# Fitting a nanobody to a shallow site on a Streptomyces acyl carrier protein

The site on this Streptomyces acyl carrier protein posed a problem of grip. It combined an alanine-rich helix, whose methyl groups offered little to hold, with acidic side chains and a partly hydrophobic loop. A binder had to cover the nonpolar surface without stranding polar groups away from water.

Target sequence: MGKAYGVVADILVGKFQFTEGELSPGATLEEIDLDSLGRVEFALTLRESTGVPFGDDQITLDTTLGEIADAVEAAWGAGTAVAPR

Starting nanobody: QVQLVESGGGSVQAGGSLRLSCAASGNLSSFTIVGWFRQAPGKEREGVAALIIKFLLTYYADSVKGRFTVSLDNAKNTVYLQMNSLKPEDTALYYCAAVEKFRGGNPFDPGGYDYWGQGTQVTVSA

Here is the predicted structure of the unmutated complex.
């Protein structure tokens, strides 16, 4: 538990220059102020890093980091995507 | 409290199709995951399909992959399980289940779900 959230957070910290203090499972992409270009790049990085086939329009401003992590966790639990090392 | 009611079960010959419905009394968007489970006589309940509501992501057990499809109708507050190319081994009592906050792990584990329907019988004859 929490490994999927860690991957989501690491992407935002590592590639989008957020600090960990800006992030929480309940935060929406709008609340952390991820702009439209950043959201597109985040969705691409997220698909690449987790293997989960999120749709192009399913990562929206009202999506929370926890919702993304739950979907990744479920995919890894179902054996349809590869958890990071 | 939210109630789940399955319908659409029945008897069909091998190779046939059935569509099961899971109607919710509350708003389905309050759930993170809806799962379909089945239990044949003398066997443990097993997960066959799961739907992540927010992202419309679907997952299937290997035994039903390519034959079963989950879908959501938001207007009717209903999740469907389309079952094609049915086999006698698909005979079981089918349940829908849901949970508001996913606890992690295997979405085919019935222990991860808080809300359950009473089940609808599917019988597939040779």
């Amino acid at each position: 538990m929490g490994k999927a959230y860690g991957v989501v957070a690491d992407i935002l910290v590592g590639k989008f220059q957020f600090t960990e203090g800006e992030l929480s499972p309940g935060a929406t992409l709008e609340e952390i102020d991820l702009d439209s270009l950043g959201r597109v790049e985040f969705a691409l990085t997220l698909r690449e890093s987790t293997g989960v086939p999120f749709g192009d329009d399913q990562i929206t401003l009202d999506t929370t980091l926890g919702e993304i992590a739950d979907a990744v966790e479920a995919a890894w639990g179902a054996g349809t995507a590869v958890a990071p090392r | 409290q939210v109630q789940l009611v399955e319908s659409g079960g029945g008897s069909v010959q091998a190779g046939g199709s059935l569509r099961l419905s899971c109607a919710a009394s509350g708003n389905l968007s309050s759930f993170t995951i809806v799962g379909w489970f089945r239990q044949a006589p003398g066997k443990e309940r097993e997960g066959v399909a799961a739907l992540i509501i927010k992202f419309l992501l679907t997952y299937y057990a290997d035994s039903v992959k390519g034959r079963f499809t989950v879908s959501l109708d938001n207007a009717k507050n209903t999740v469907y399980l389309q079952m094609n190319s049915l086999k006698p081994e698909d005979t079981a009592l089918y349940y829908c289940a849901a949970v508001e906050k996913f606890r992690g792990g295997n979405p085919f584990d019935p222990g991860g779900y808080d809300y359950w329907g009473q089940g609808t019988q599917v019988t597939v004859s040779a």

All structures and effects on binding were computed, not measured. Residues are numbered sequentially along each chain, not by an antibody scheme. Every mutation was made in the nanobody, and each mutant was built on and compared with the running best.

## Tyrosine 59 to methionine

In CDR2, Tyr59 lay against the target's Ala75, Ala78 and Thr80. Methionine improved predicted binding and was carried forward. It kept those contacts and added Ala74, while the binder's Gly105 gained a backbone hydrogen bond to target Glu73. A flexible chain may have followed the low alanine surface better than a rigid ring.

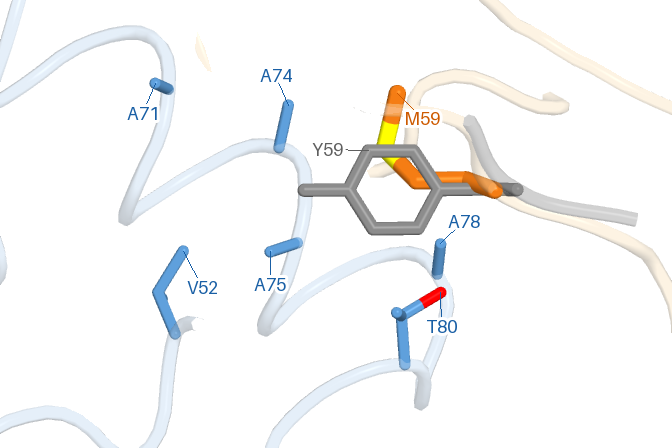
Tyrosine 59 to methionine (old side chain gray, new orange), with target residues including Ala74, Ala75, Ala78 and Thr80 in blue. Here and below, any dashes link polar atoms that lie close in one sampled model; the description keeps to bonds found in a majority of the models.

## Proline 107 to methionine

Pro107 in CDR3 rested on target Ala74, Gly77 and Ala78. Predicted affinity fell sharply with this mutation. Of those partners, methionine retained only Ala74. Proline's compact ring had probably both fitted the helix and stiffened the binder's loop.

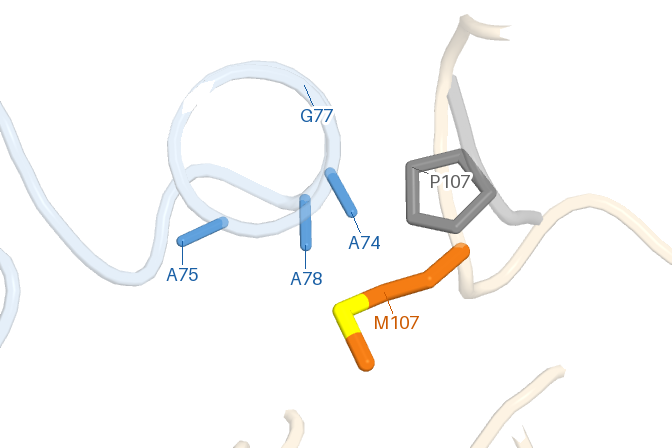
Proline 107 to methionine, beside target Ala74, Gly77 and Ala78.

## Phenylalanine 102 to glycine and asparagine 106 to glycine

Within CDR3, Phe102 covered target Asp70, Glu73 and Ala74, whereas Asn106 only grazed Gly77 and Ala78. The double mutant ranked far lower. The glycines made almost no contact, the pose shifted, and the hydrogen bond to target Glu73 and a salt bridge to Asp62 disappeared. Lost aromatic packing and a looser loop could both have contributed.

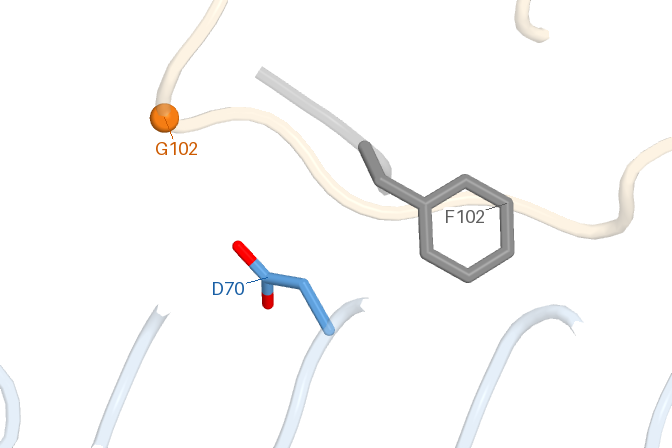
Phenylalanine 102 to glycine near target Asp70, with the old binder superimposed on the new pose.

## Threonine 32 to isoleucine, isoleucine 52 to tyrosine and leucine 57 to isoleucine

Thr32 in CDR1 brushed target Asp70. In CDR2, Ile52 touched target Ala71, and Leu57 met Val52 and Pro53. Together the mutations were predicted to strengthen binding, and all were kept.

Tyr52 spread across target Asp70, Ala71 and Ala74, Ile57 added target Phe54, and Ile32 made no lasting contact. The binder's Phe55 and Lys65 gained hydrogen bonds to the backbone of target Gly55 and Gly79, respectively, although the salt bridge to Asp62 was lost. Broader packing plausibly explained the gain, but no single mutation could be credited.

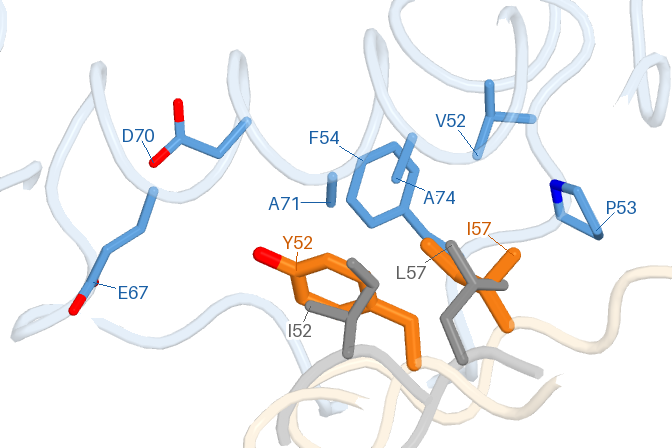
Leucine 57 to isoleucine and isoleucine 52 to tyrosine, with target Val52, Pro53, Phe54, Asp70, Ala71 and Ala74.

## Tyrosine 52 to leucine and methionine 59 to tyrosine

Tyr52 spanned target Asp70, Ala71 and Ala74, and Met59 now touched Ala75 and Ala78. Predicted binding was greatly reduced. Leu52 reached only Ala71, Tyr59 matched methionine's contacts, and the hydrogen bonds to target Gly55 and Gly79 vanished. Reduced helix coverage and the return of a rigid ring at 59 may have shared the blame.

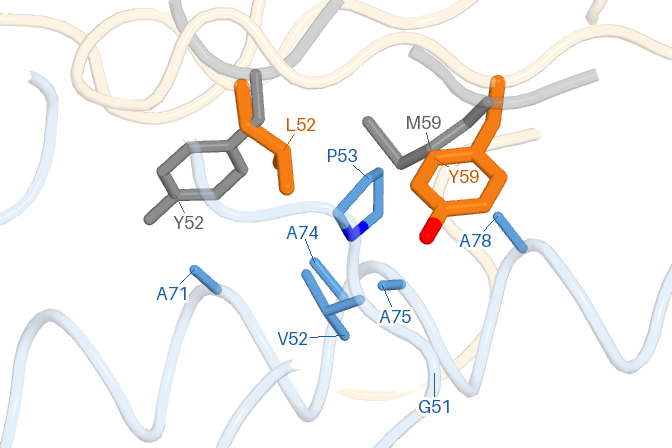
Methionine 59 to tyrosine and tyrosine 52 to leucine, facing target Ala71, Ala74, Ala75 and Ala78.

## Phenylalanine 55 to tyrosine

Phe55 in CDR2 sat among target Phe54, Gln58, Ile59, Thr63, Glu67, Ile68 and Ala71. Adding a hydroxyl was expected to reduce affinity severely. No reliable pose emerged, suggesting that this largely hydrophobic pocket lacked room or a partner for the polar group.

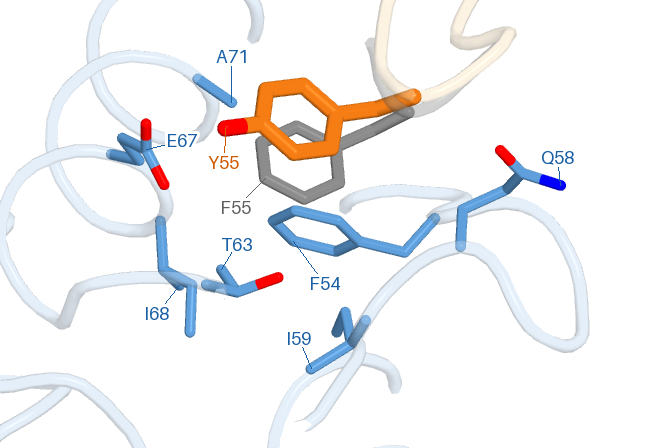
Phenylalanine 55 to tyrosine, overlaid on the earlier pose among target Phe54, Ile59, Ile68 and Ala71.

## Tyrosine 52 to leucine, leucine 56 to phenylalanine and isoleucine 57 to tyrosine

Tyr52 lay on the target helix, Leu56 on target Gln58, and Ile57 on target Val52, Pro53 and Phe54. This CDR2 mutant ranked much lower. Tyr57 added Ala75, but Leu52 missed Asp70 and Phe56 scarcely reached Gln58. The binder's Phe55 lost target Ile59 and traded its hydrogen bond to Gly55 for one to Gln58, so the new rings may have unseated it.

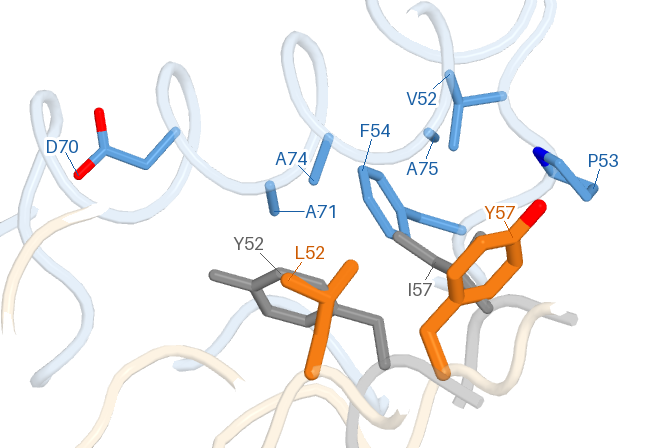
Isoleucine 57 to tyrosine and tyrosine 52 to leucine, near target Val52, Pro53, Phe54, Ala71 and Ala75.

## Phenylalanine 55 to alanine

Phe55 occupied the pocket between the target's loop and helix. With alanine there, predicted affinity dropped steeply and the binder could not be placed with confidence. A methyl group presumably left the pocket empty. Together with the tyrosine result, this pointed to a need for closely fitted nonpolar bulk.

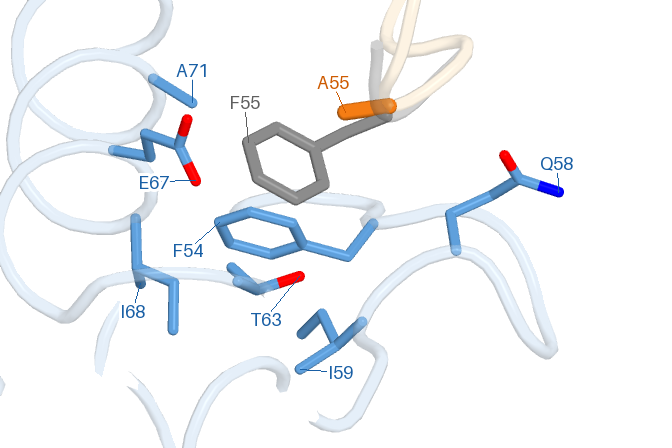
Phenylalanine 55 to alanine, overlaid on the earlier pose among target Phe54, Ile59, Ile68 and Ala71.

## Isoleucine 57 to leucine

Ile57 contacted target Val52, Pro53 and Phe54. Restoring leucine was predicted to weaken binding. It held the first two but lost Phe54. Because these side chains are isomers, shape was the likely cause, with branching near the backbone suiting this patch better.

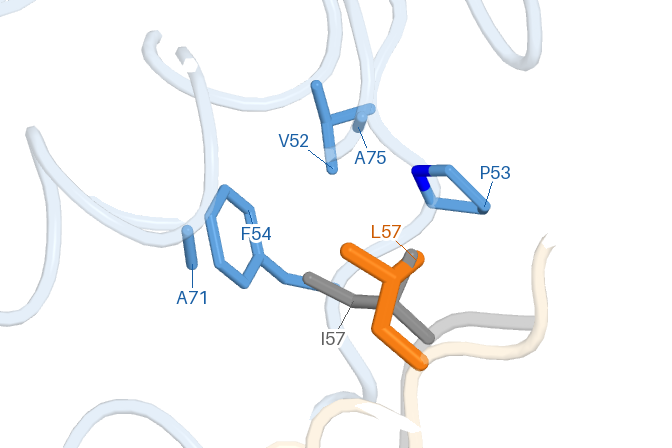
Isoleucine 57 to leucine, against target Val52, Pro53 and Phe54.

## Tyrosine 52 to phenylalanine and phenylalanine 108 to tyrosine

Tyr52 covered target Asp70, Ala71 and Ala74, while Phe108 in CDR3 touched Ala78. The mutant ranked lower. Phe52 lost Ala74, and Tyr108 found no new partner. The salt bridge to target Asp62 returned, but contacts with Pro53, Gly55 and Gln58 were lost, hinting that CDR2 sat less well against the target's loop.

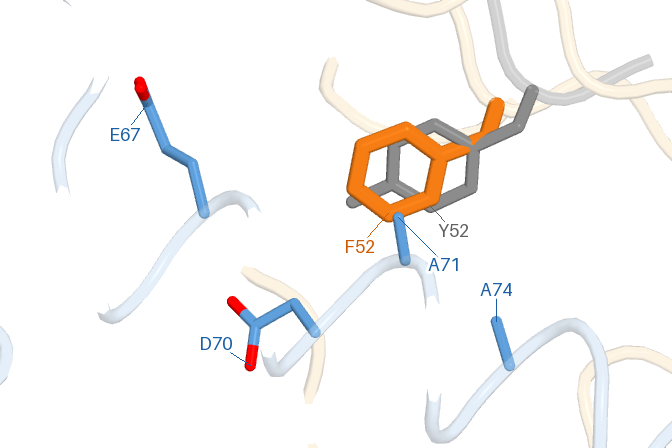
Tyrosine 52 to phenylalanine, beside target Asp70, Ala71 and Ala74.

## Threonine 58 to tryptophan and phenylalanine 102 to tyrosine

Thr58 in CDR2 skimmed target Thr80, and Phe102 lay across Asp70, Glu73 and Ala74. Predicted affinity rose, making this mutant the running best. Trp58 remained peripheral, while Tyr102 preserved the ring's packing and hydrogen-bonded to the backbone of target Ala74. That bond was a plausible source of the gain, though neither mutation was tested alone.

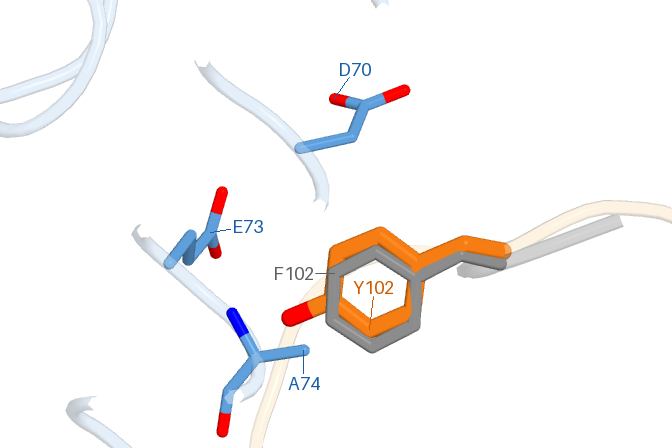
Phenylalanine 102 to tyrosine, with target Asp70, Glu73 and Ala74.

## Isoleucine 57 to leucine and valine 99 to alanine

Ile57 met target Val52, Pro53 and Phe54, while Val99 in CDR3 had no consistent target contact. The pair was predicted to weaken binding greatly. Leucine again missed Phe54, and the hydrogen bonds to target Gly55 and Gly79 were lost. Ala99 stayed off the interface, so any effect it had was probably indirect.

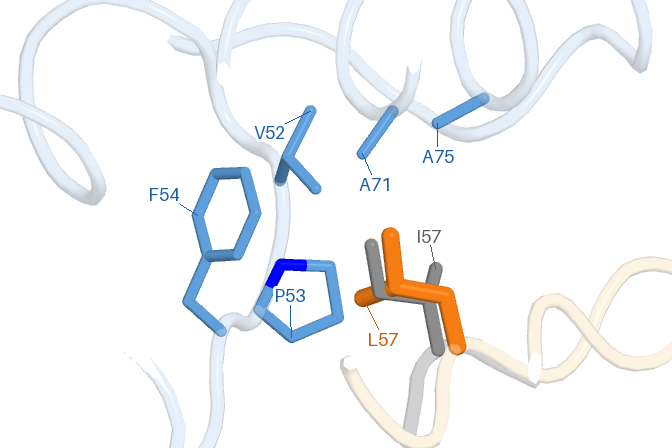
Isoleucine 57 to leucine, near target Val52, Pro53 and Phe54.

## Proline 107 to tyrosine

Pro107 now packed against target Ala74 and Ala78. Tyrosine cut predicted affinity sharply. It added target Ala75 and a hydrogen bond to the Ala71 backbone, but the binder's Tyr102 and Lys65 both lost their hydrogen bonds. As with methionine, a larger residue lacking proline's backbone constraint seemed to disturb the fit.

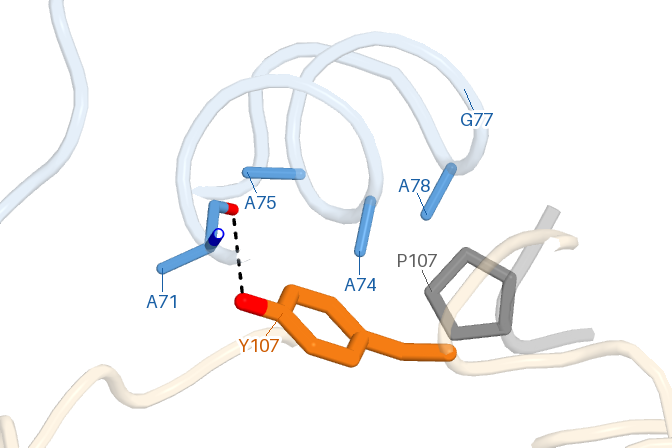
Proline 107 to tyrosine, by target Ala71, Ala74, Ala75 and Ala78.

## Phenylalanine 55 to tyrosine, tyrosine 102 to phenylalanine and glycine 105 to serine

Phe55 filled the pocket, while Tyr102 and Gly105 hydrogen-bonded to target Ala74 and Glu73, respectively. This combination ranked far lower and yielded no dependable pose. Tyr55 alone had done the same earlier, so little could be inferred about the other mutations.

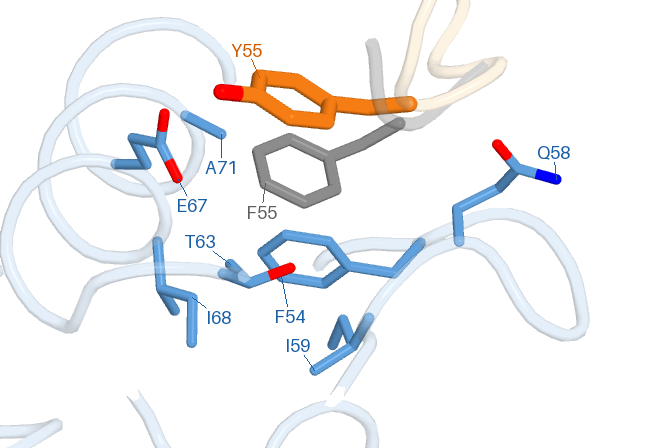
Phenylalanine 55 to tyrosine, overlaid on the earlier pose near target Phe54, Ile59 and Ile68.

## Tyrosine 52 to threonine, isoleucine 57 to tyrosine and tyrosine 102 to tryptophan

Tyr52 touched target Ala71 and Ala74, Ile57 lay on Val52, Pro53 and Phe54, and Tyr102 hydrogen-bonded to Ala74. Predicted binding was much reduced. Thr52 kept only Ala71, Tyr57 left Phe54 for Ala75 and hydrogen bonds to Thr80, and Trp102 made a backbone hydrogen bond to Asp70. These new bonds apparently could not offset the lost packing and the lost bonds to target Gly55, Ala74 and Gly79.

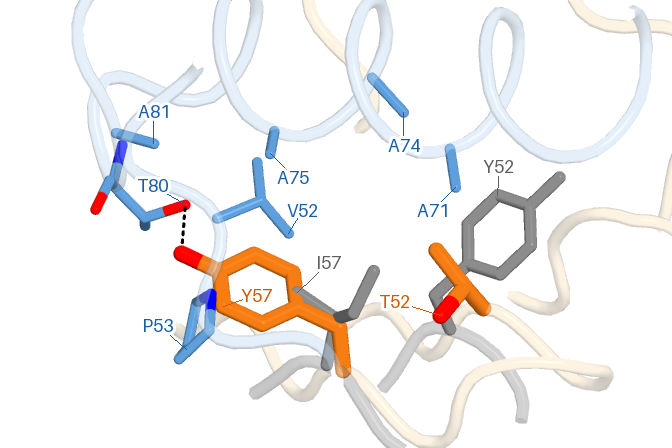
Isoleucine 57 to tyrosine and tyrosine 52 to threonine, with target Val52, Pro53, Ala71, Ala75 and Thr80.

## Isoleucine 57 to threonine, tyrosine 102 to histidine and phenylalanine 108 to tyrosine

Ile57 packed against the target's loop, Tyr102 against Asp70, Glu73 and Ala74, and Phe108 against Ala78. The mutant was expected to have far lower affinity, and its placement was uncertain. Smaller or more polar side chains may have weakened several packing sites at once.

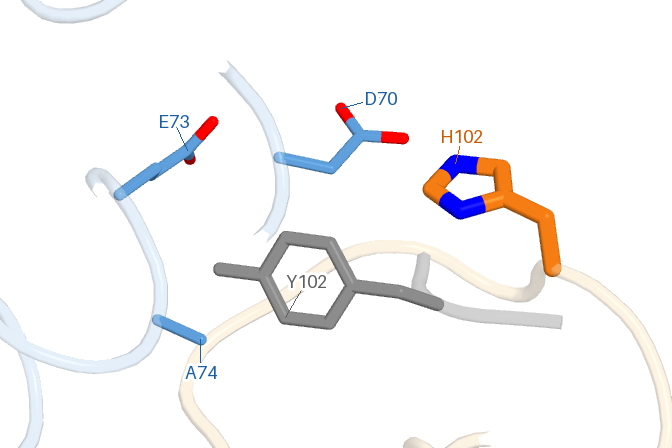
Tyrosine 102 to histidine, overlaid on the earlier pose beside target Asp70, Glu73 and Ala74.

## What this target wants from a binder

The best design overall carried Ile32, Tyr52, Ile57, Trp58, Met59 and Tyr102. It ranked far higher than the start, with a confidently predicted interface.

Final nanobody: QVQLVESGGGSVQAGGSLRLSCAASGNLSSFIIVGWFRQAPGKEREGVAALYIKFLIWMYADSVKGRFTVSLDNAKNTVYLQMNSLKPEDTALYYCAAVEKYRGGNPFDPGGYDYWGQGTQVTVSA

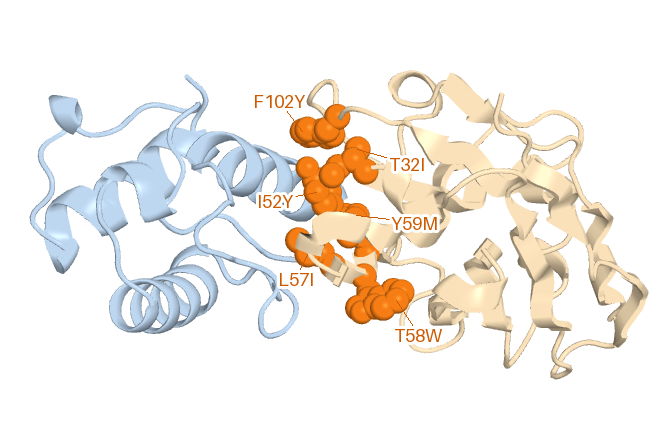
The final complex, with the target pale blue, the binder pale orange and the side chains that differ from the start as orange spheres.

In CDR2, the predictions favored phenylalanine at 55 for the pocket, isoleucine at 57 against target Val52, Pro53 and Phe54, and flexible methionine at 59 near Ala78. In CDR3 they favored compact proline at 107. Tyrosines at 52 and 102 appeared to suit the helix, although that evidence came only from combined mutations. Polar support included a salt bridge from the binder's Lys54 to target Glu67 and hydrogen bonds to the target's backbone at Gly55, Ala74 and Gly79.

The predictions argued against shrinking or hydroxylating the binder's Phe55, replacing Pro107 with a larger residue, or putting leucine at 57. Combinations that removed the ring at 52 or 102, or placed one at 57, also fared poorly. New contacts generally did not pay when they came at the cost of the existing fit across the target's loop and helix.